# Minibinder variants against an EthD family reductase

The binder covers a surface of an EthD family reductase from Pseudomonadota where an alanine-rich helix lies beside a strand and the loop leading into it. The binder is an 87-residue helical miniprotein that faces this surface with helix 1, helix 4 and a loop. Every structure and binding outcome described here comes from computational prediction, not from measurement.

Target sequence: MIRITGTYVWREGARFDHETYEREHMALTRELLTPLGLTRLEAERFLHPKGPRAGEPVAATNAYFASLEQAQAALAQAGAQLAAHVAQYTDLQPQLRLSQLTSIA

Starting binder sequence: MSKEEKEFYKRILKLIKRLSKITSEEKDEKLVKKLFELAEEFGVPLPQTEESAKEDPILFAIYLAGYFKEASEEAFEKLEKIVEELS

Co-folded model of the target and the binder:
């Protein structure tokens, strides 16, 4: 199983609208990626009781695919539309990473 | 998917296959350098630093391919040529 992770790292003075991200961006992500092999989609909101410090993650998108080829092709196919929506909820840019997962428990 | 989306999907699969054949550190560095030059030529906003692009050159190339799909066929063709020459 392959996961694309997009992580938003806090910068002093940044804006991050968690409500718009979790509702609107996740709906768009599901719509665009489902026909491209998306098997699971998660939005993480990182817990910062005293507010985030610069360099700490505040949110992450996790998108799951059966194969590396599907994940890479989905990113190429839909990535620009997803990136264009980012400005609606943040002035941060997500850091992307691909990983292979093994389910243990 | 639409007919256009299916045709792009086939094209991107070919590009990914060629990218997977770029297996040396020297070629990875050349790929990243050429891709940064191409991105600068076409004014692409870059969410990655050159250092982070070097950690996953294939992911960087895929990001640019997706951007050029929407923005410029000429840029996409240049990206394909770079990958073909290095693969």

Each mutant is built on the best design so far and compared with it. Residues belong to the binder unless marked as the target's.

## Contacts with the target helix and strand

E5->S/Y9->I, in helix 1, is predicted to bind worse than the starting design. Originally, Y9 rests against target A73 and E5 grazes target Q77. The mutant cannot be placed reliably on the target. Isoleucine may lack the reach of the tyrosine ring, but either substitution could be responsible.

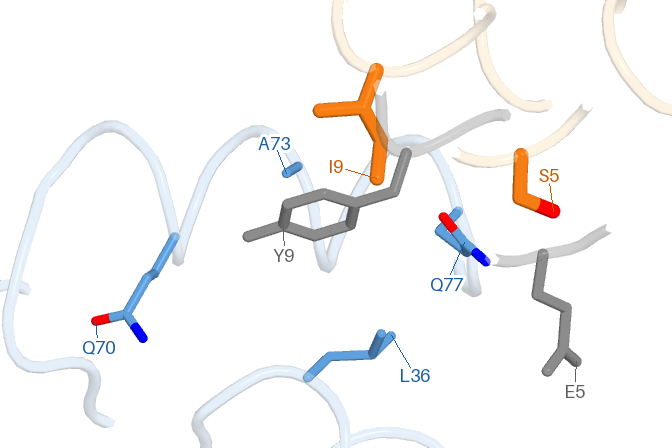
E5->S/Y9->I is shown near target L36, Q70, A73 and Q77, with old side chains gray, new ones orange and target residues blue. The close-ups each come from a single predicted structure, whose polar contacts are dashed; the description keeps to bonds found in a majority of the models.

With L59->I, in helix 4, predicted affinity is lower. L59 lies across L96, R97 and L98 of the target strand, whereas the isoleucine mutant has no dependable binding position. The two side chains are alike in size and hydrophobicity, which suggests that this site is sensitive to shape.

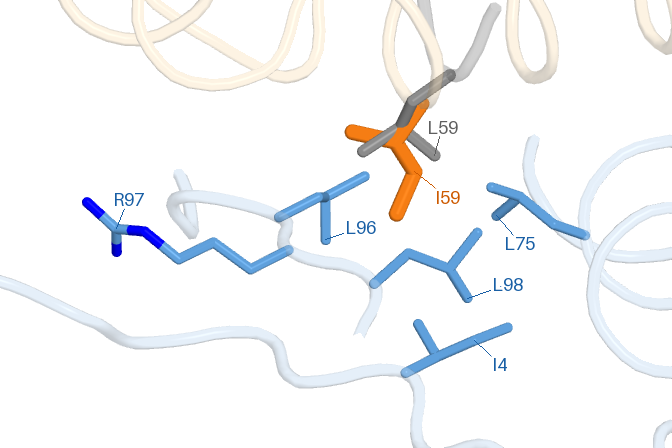
L59->I is shown with target I4, L75, L96, R97 and L98.

I12->A/Y67->F is predicted to bind much better and becomes the best design so far. In helix 4, Y67 only brushes target A80, while F67 covers target G79, A80 and A83. In helix 1, I12 sits against target A73 and A76, while A12 just reaches the latter. Elsewhere, Y63 gains contact with target L75, G79 and L96, and E70 leaves target A80.

Glycine and alanine offer a shallow, nonpolar surface that plausibly suits a ring without a hydroxyl, and the smaller A12 may let the binder settle differently. Neither substitution is tested alone, so neither can take the credit.

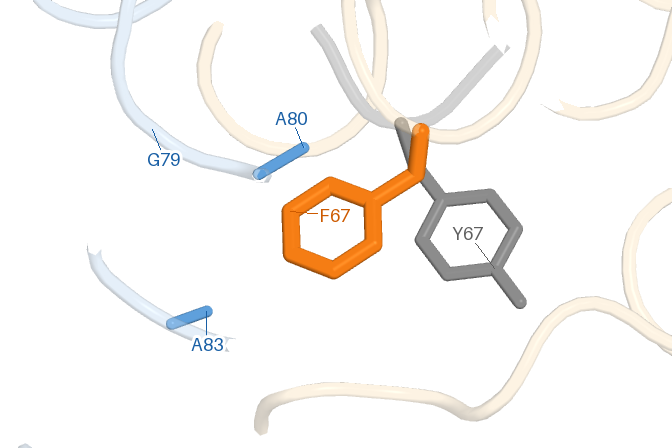
Y67->F is shown with target G79, A80 and A83.

## The binder loop and helix 1

Predicted affinity is much lower for the loop substitution L46->A. A backbone hydrogen bond between L46 and target Q93 gives way to a glancing contact. P47 gains a backbone hydrogen bond with target L96 and E55 a salt bridge with target R97, but Y63 loses target L75, and both Y63 and F67 lose target G79. The binder seems to shift toward the strand at the expense of its aromatic contacts with the helix.

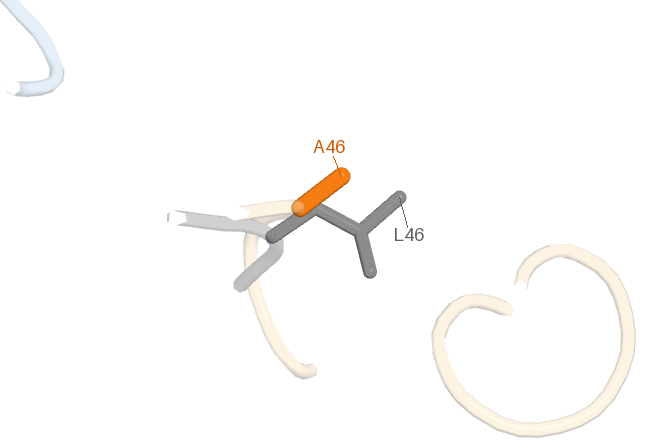
L46->A is shown with the old binder laid onto the new pose and no target residue close enough to draw.

Y9->Q/T49->S is predicted to bind much worse. Q9 only skims target A73 and Q77, where tyrosine rests firmly on the alanine, and S49 loses the loop threonine's light contact with target Q93. Y63 and F67 again part from target G79, and Y63 from target L75. New contacts, including a salt bridge from E55 to target R97, apparently do not compensate. The effects of the two substitutions cannot be separated.

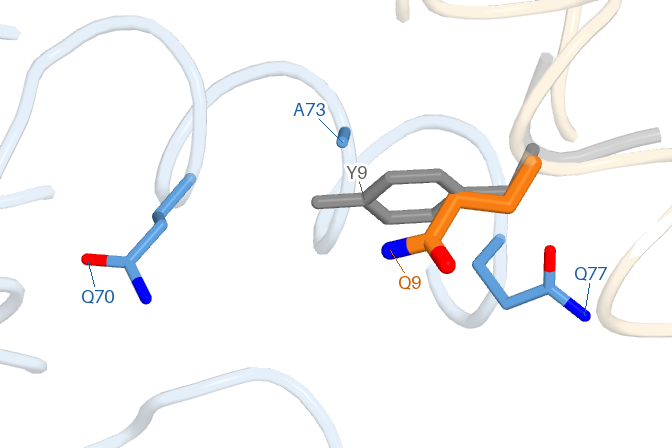
Y9->Q is shown with target Q70, A73 and Q77.

For R18->K/Q48->L, predicted affinity is higher, and both substitutions are carried forward. Position 18, in helix 1, has no consistent target contact with either side chain. In the loop, Q48 lightly touches target Q93 through L96, and L48 only target Q93 and P94. Meanwhile Y9 gains target L36, and E55 forms the salt bridge with target R97, this time with the aromatic contacts intact. The benefit may therefore be indirect.

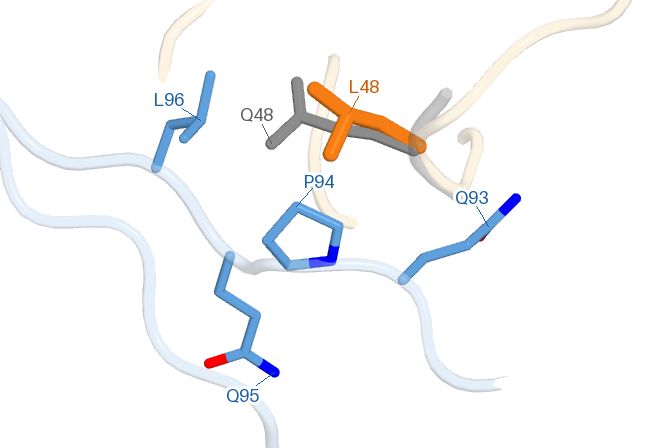
Q48->L is shown with target Q93, P94, Q95 and L96.

## Helix 4 and neighbouring helix 3

The L59->E mutant has a much lower predicted affinity. Leucine contacts target L75 and the strand from L96 to L98, whereas glutamate hydrogen bonds to target Q72 instead. The E55 salt bridge disappears, as does the contact of I62 with target A76. A charged group is probably a poor replacement for leucine among the target's own leucines.

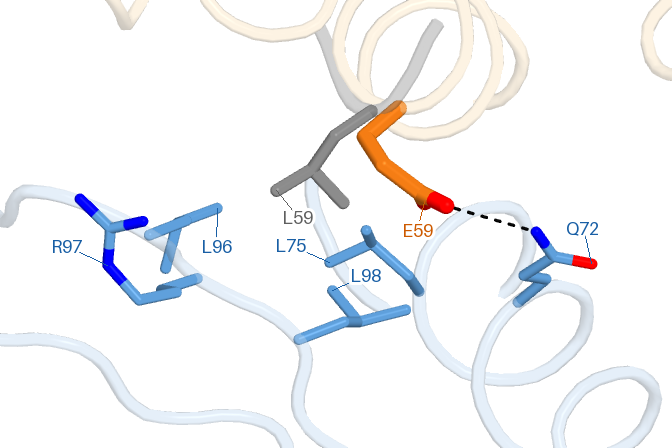
L59->E is shown with target Q72, L75, L96, R97 and L98.

F67->E is predicted to bind much worse. The ring spans target G79, A80 and A83, of which glutamate keeps only A80. These small residues offer no charge to pair with a carboxylate, so the mutant likely gives up nonpolar contact for little in return.

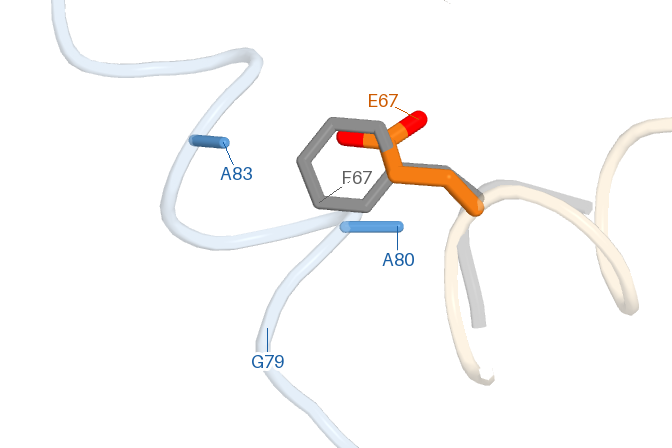
F67->E is shown with target G79, A80 and A83.

S52->E, in helix 3, gives a higher predicted affinity and joins the best design so far. Neither serine nor glutamate makes lasting contact with the target, so the contacts do not explain the gain.

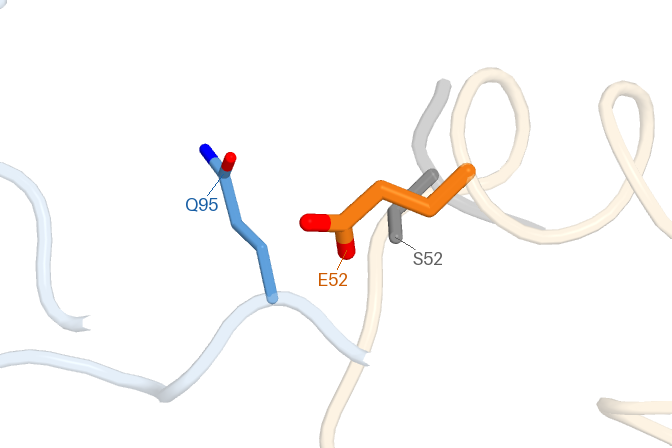
S52->E is shown with target Q95.

With Y63->M, in helix 4, the design is predicted to bind much worse. Y63 bridges the target's helix and strand by touching target L75, G79 and L96, and the mutant yields no trustworthy complex. Flexible methionine, although hydrophobic, may be unable to fill this space as a broad, rigid ring does.

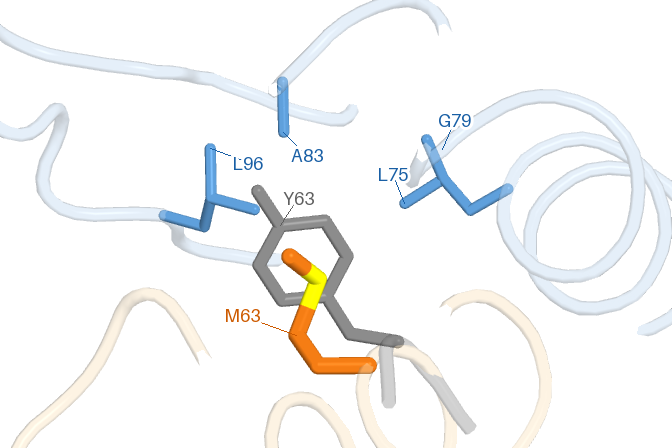
Y63->M is shown with target L75, G79, A83 and L96.

Predicted affinity is much lower after A65->W, in the same helix. Tryptophan presses against target A76, which alanine scarcely reaches, but F8 loses that same residue and Y63 loses target L75 and G79. The added bulk seems to prop the surfaces apart, so that a local gain costs contacts elsewhere.

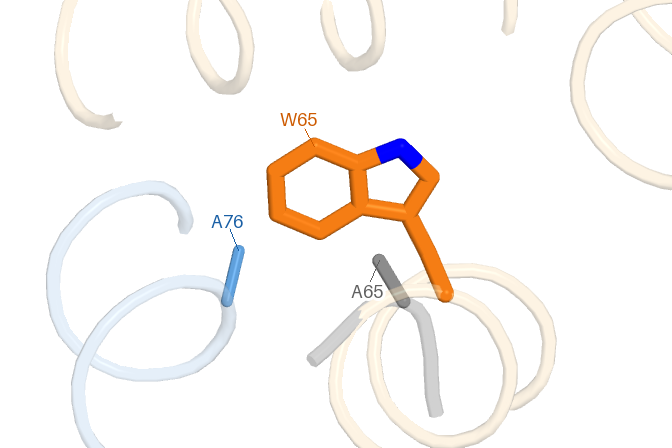
A65->W is shown with target A76.

L59->S/F60->I is predicted to bind much worse. Beforehand, L59 meets target L96 and L98, while its neighbour F60 has no stable contact with the target. The mutant's placement is too uncertain to read contacts from. Losing the leucine is a plausible cause, given the other mutants at position 59, though F60->I may contribute.

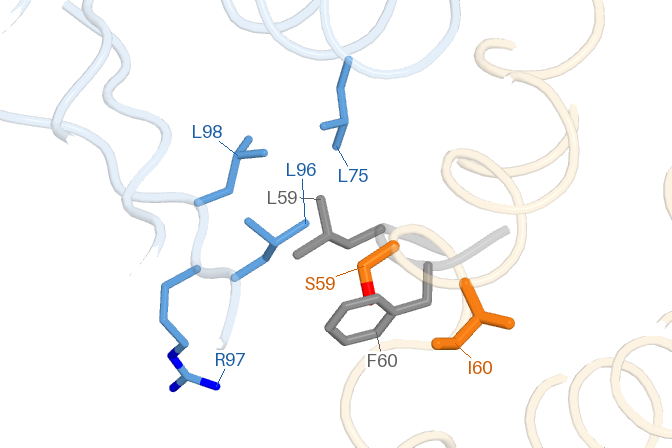
L59->S/F60->I is shown with target L75, L96, R97 and L98, the mutant laid onto the earlier design's pose.

F60->Y is predicted to bind better and is kept. Unlike phenylalanine, the tyrosine lies against target L96 and hydrogen bonds to its backbone. An exposed strand backbone can offer polar partners even where the side chains are hydrophobic, and the added hydroxyl probably anchors the ring in this way.

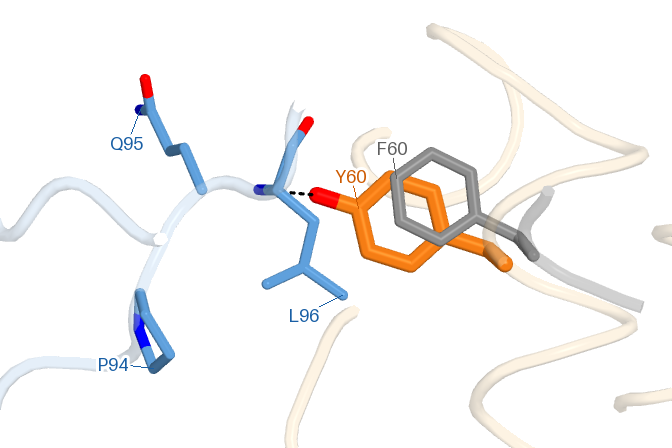
F60->Y is shown with target P94, Q95 and L96.

For A65->V/F67->N, predicted affinity is much lower. The mutant has no reliable arrangement on the target. Small, polar asparagine is unlikely to replace the F67 ring over target G79, A80 and A83, and valine may crowd the spot where A65 grazes target A76. Either change, or both, could matter.

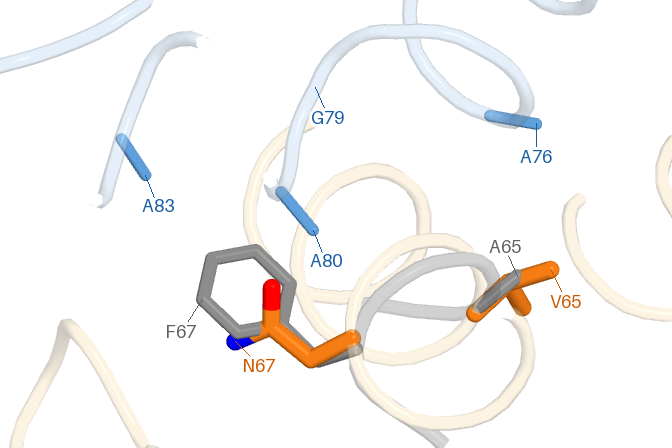
A65->V/F67->N is shown with target A76, G79, A80 and A83.

## Helix 4 with the loop and helix 1

The P47->H/Y63->L mutant is predicted to bind worse. In the loop, histidine meets target Q93 more fully than proline does. L63 keeps target L75 and G79 but not target L96, while L59 gains target L75 and F67 loses target G79. As with methionine, a nonaromatic residue at 63 may bridge helix and strand poorly, although its effect is not isolated here.

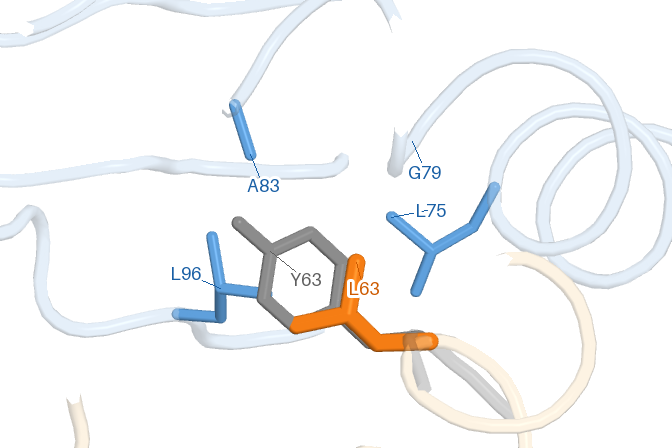
Y63->L is shown with target L75, G79, A83 and L96.

L64->I leaves predicted affinity about the same, and leucine is retained. This helix 4 position makes no regular target contact in either form, which may be why it tolerates the same exchange that is costly at 59.

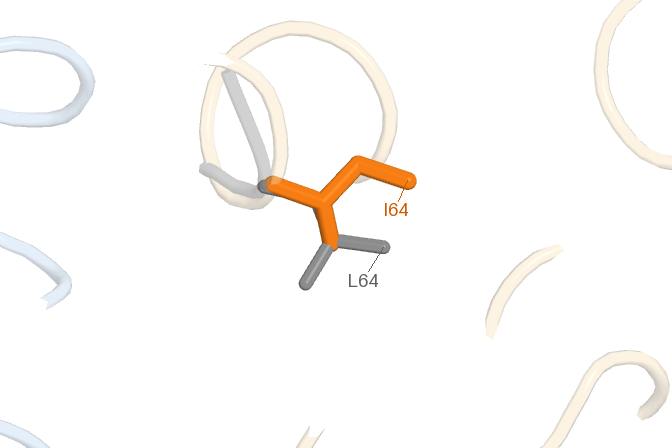
L64->I is shown with no target residue close enough to draw.

I16->V/L59->P has a much lower predicted affinity. In helix 1, the shorter V16 keeps target Q72 but loses target A73. P59 holds target L98 but not target L96 or R97, and F67 slips off target G79. Both substitutions shorten a contacting side chain, and proline may also disturb the backbone of helix 4.

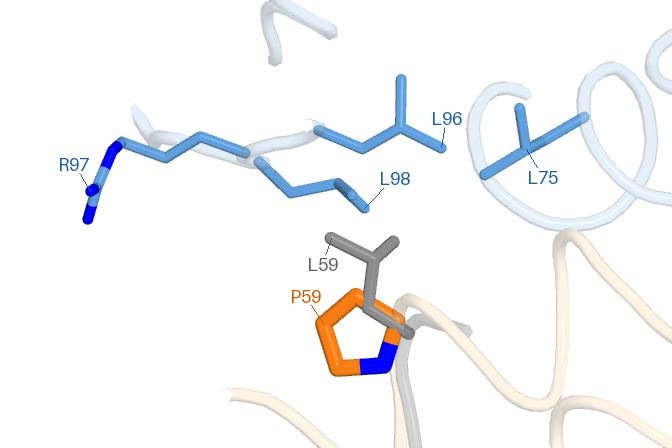
L59->P is shown with target L75, L96, R97 and L98.

## The whole interface

The best design overall carries I12->A/R18->K/Q48->L/S52->E/F60->Y/Y67->F. It is predicted to bind much better than the starting design, and its interface is modelled with confidence.

Final binder sequence: MSKEEKEFYKRALKLIKKLSKITSEEKDEKLVKKLFELAEEFGVPLPLTEEEAKEDPILYAIYLAGFFKEASEEAFEKLEKIVEELS

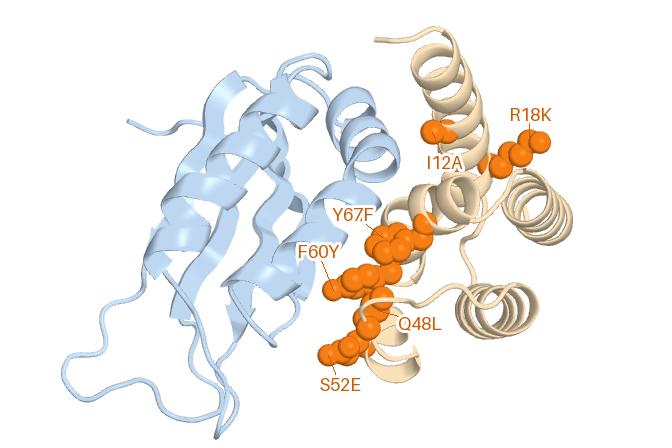
The final complex is shown with the target pale blue, the binder pale orange and the side chains that differ from the start as orange spheres.

The predictions favor a closely fitted, largely hydrophobic face on helix 4. That means leucine at 59 against the target strand, tyrosine at 60 to hydrogen bond with the backbone of target L96, tyrosine at 63 between helix and strand, and phenylalanine at 67 over target G79, A80 and A83. I62, which is never varied, adds contact with target Q72, L75 and A76. Helix 1 covers more of the target helix through F8, Y9, L13 and I16, and alanine at 12 is favored in combination with F67. In the loop, leucine is preferred to alanine at 46.

The predictions disfavor charge at 59 or 67, even a change of branching at 59, nonaromatic replacements at 63 and bulk at 65. A new hydrogen bond or salt bridge accompanies higher predicted affinity only where the nonpolar contacts of helix 4 are preserved.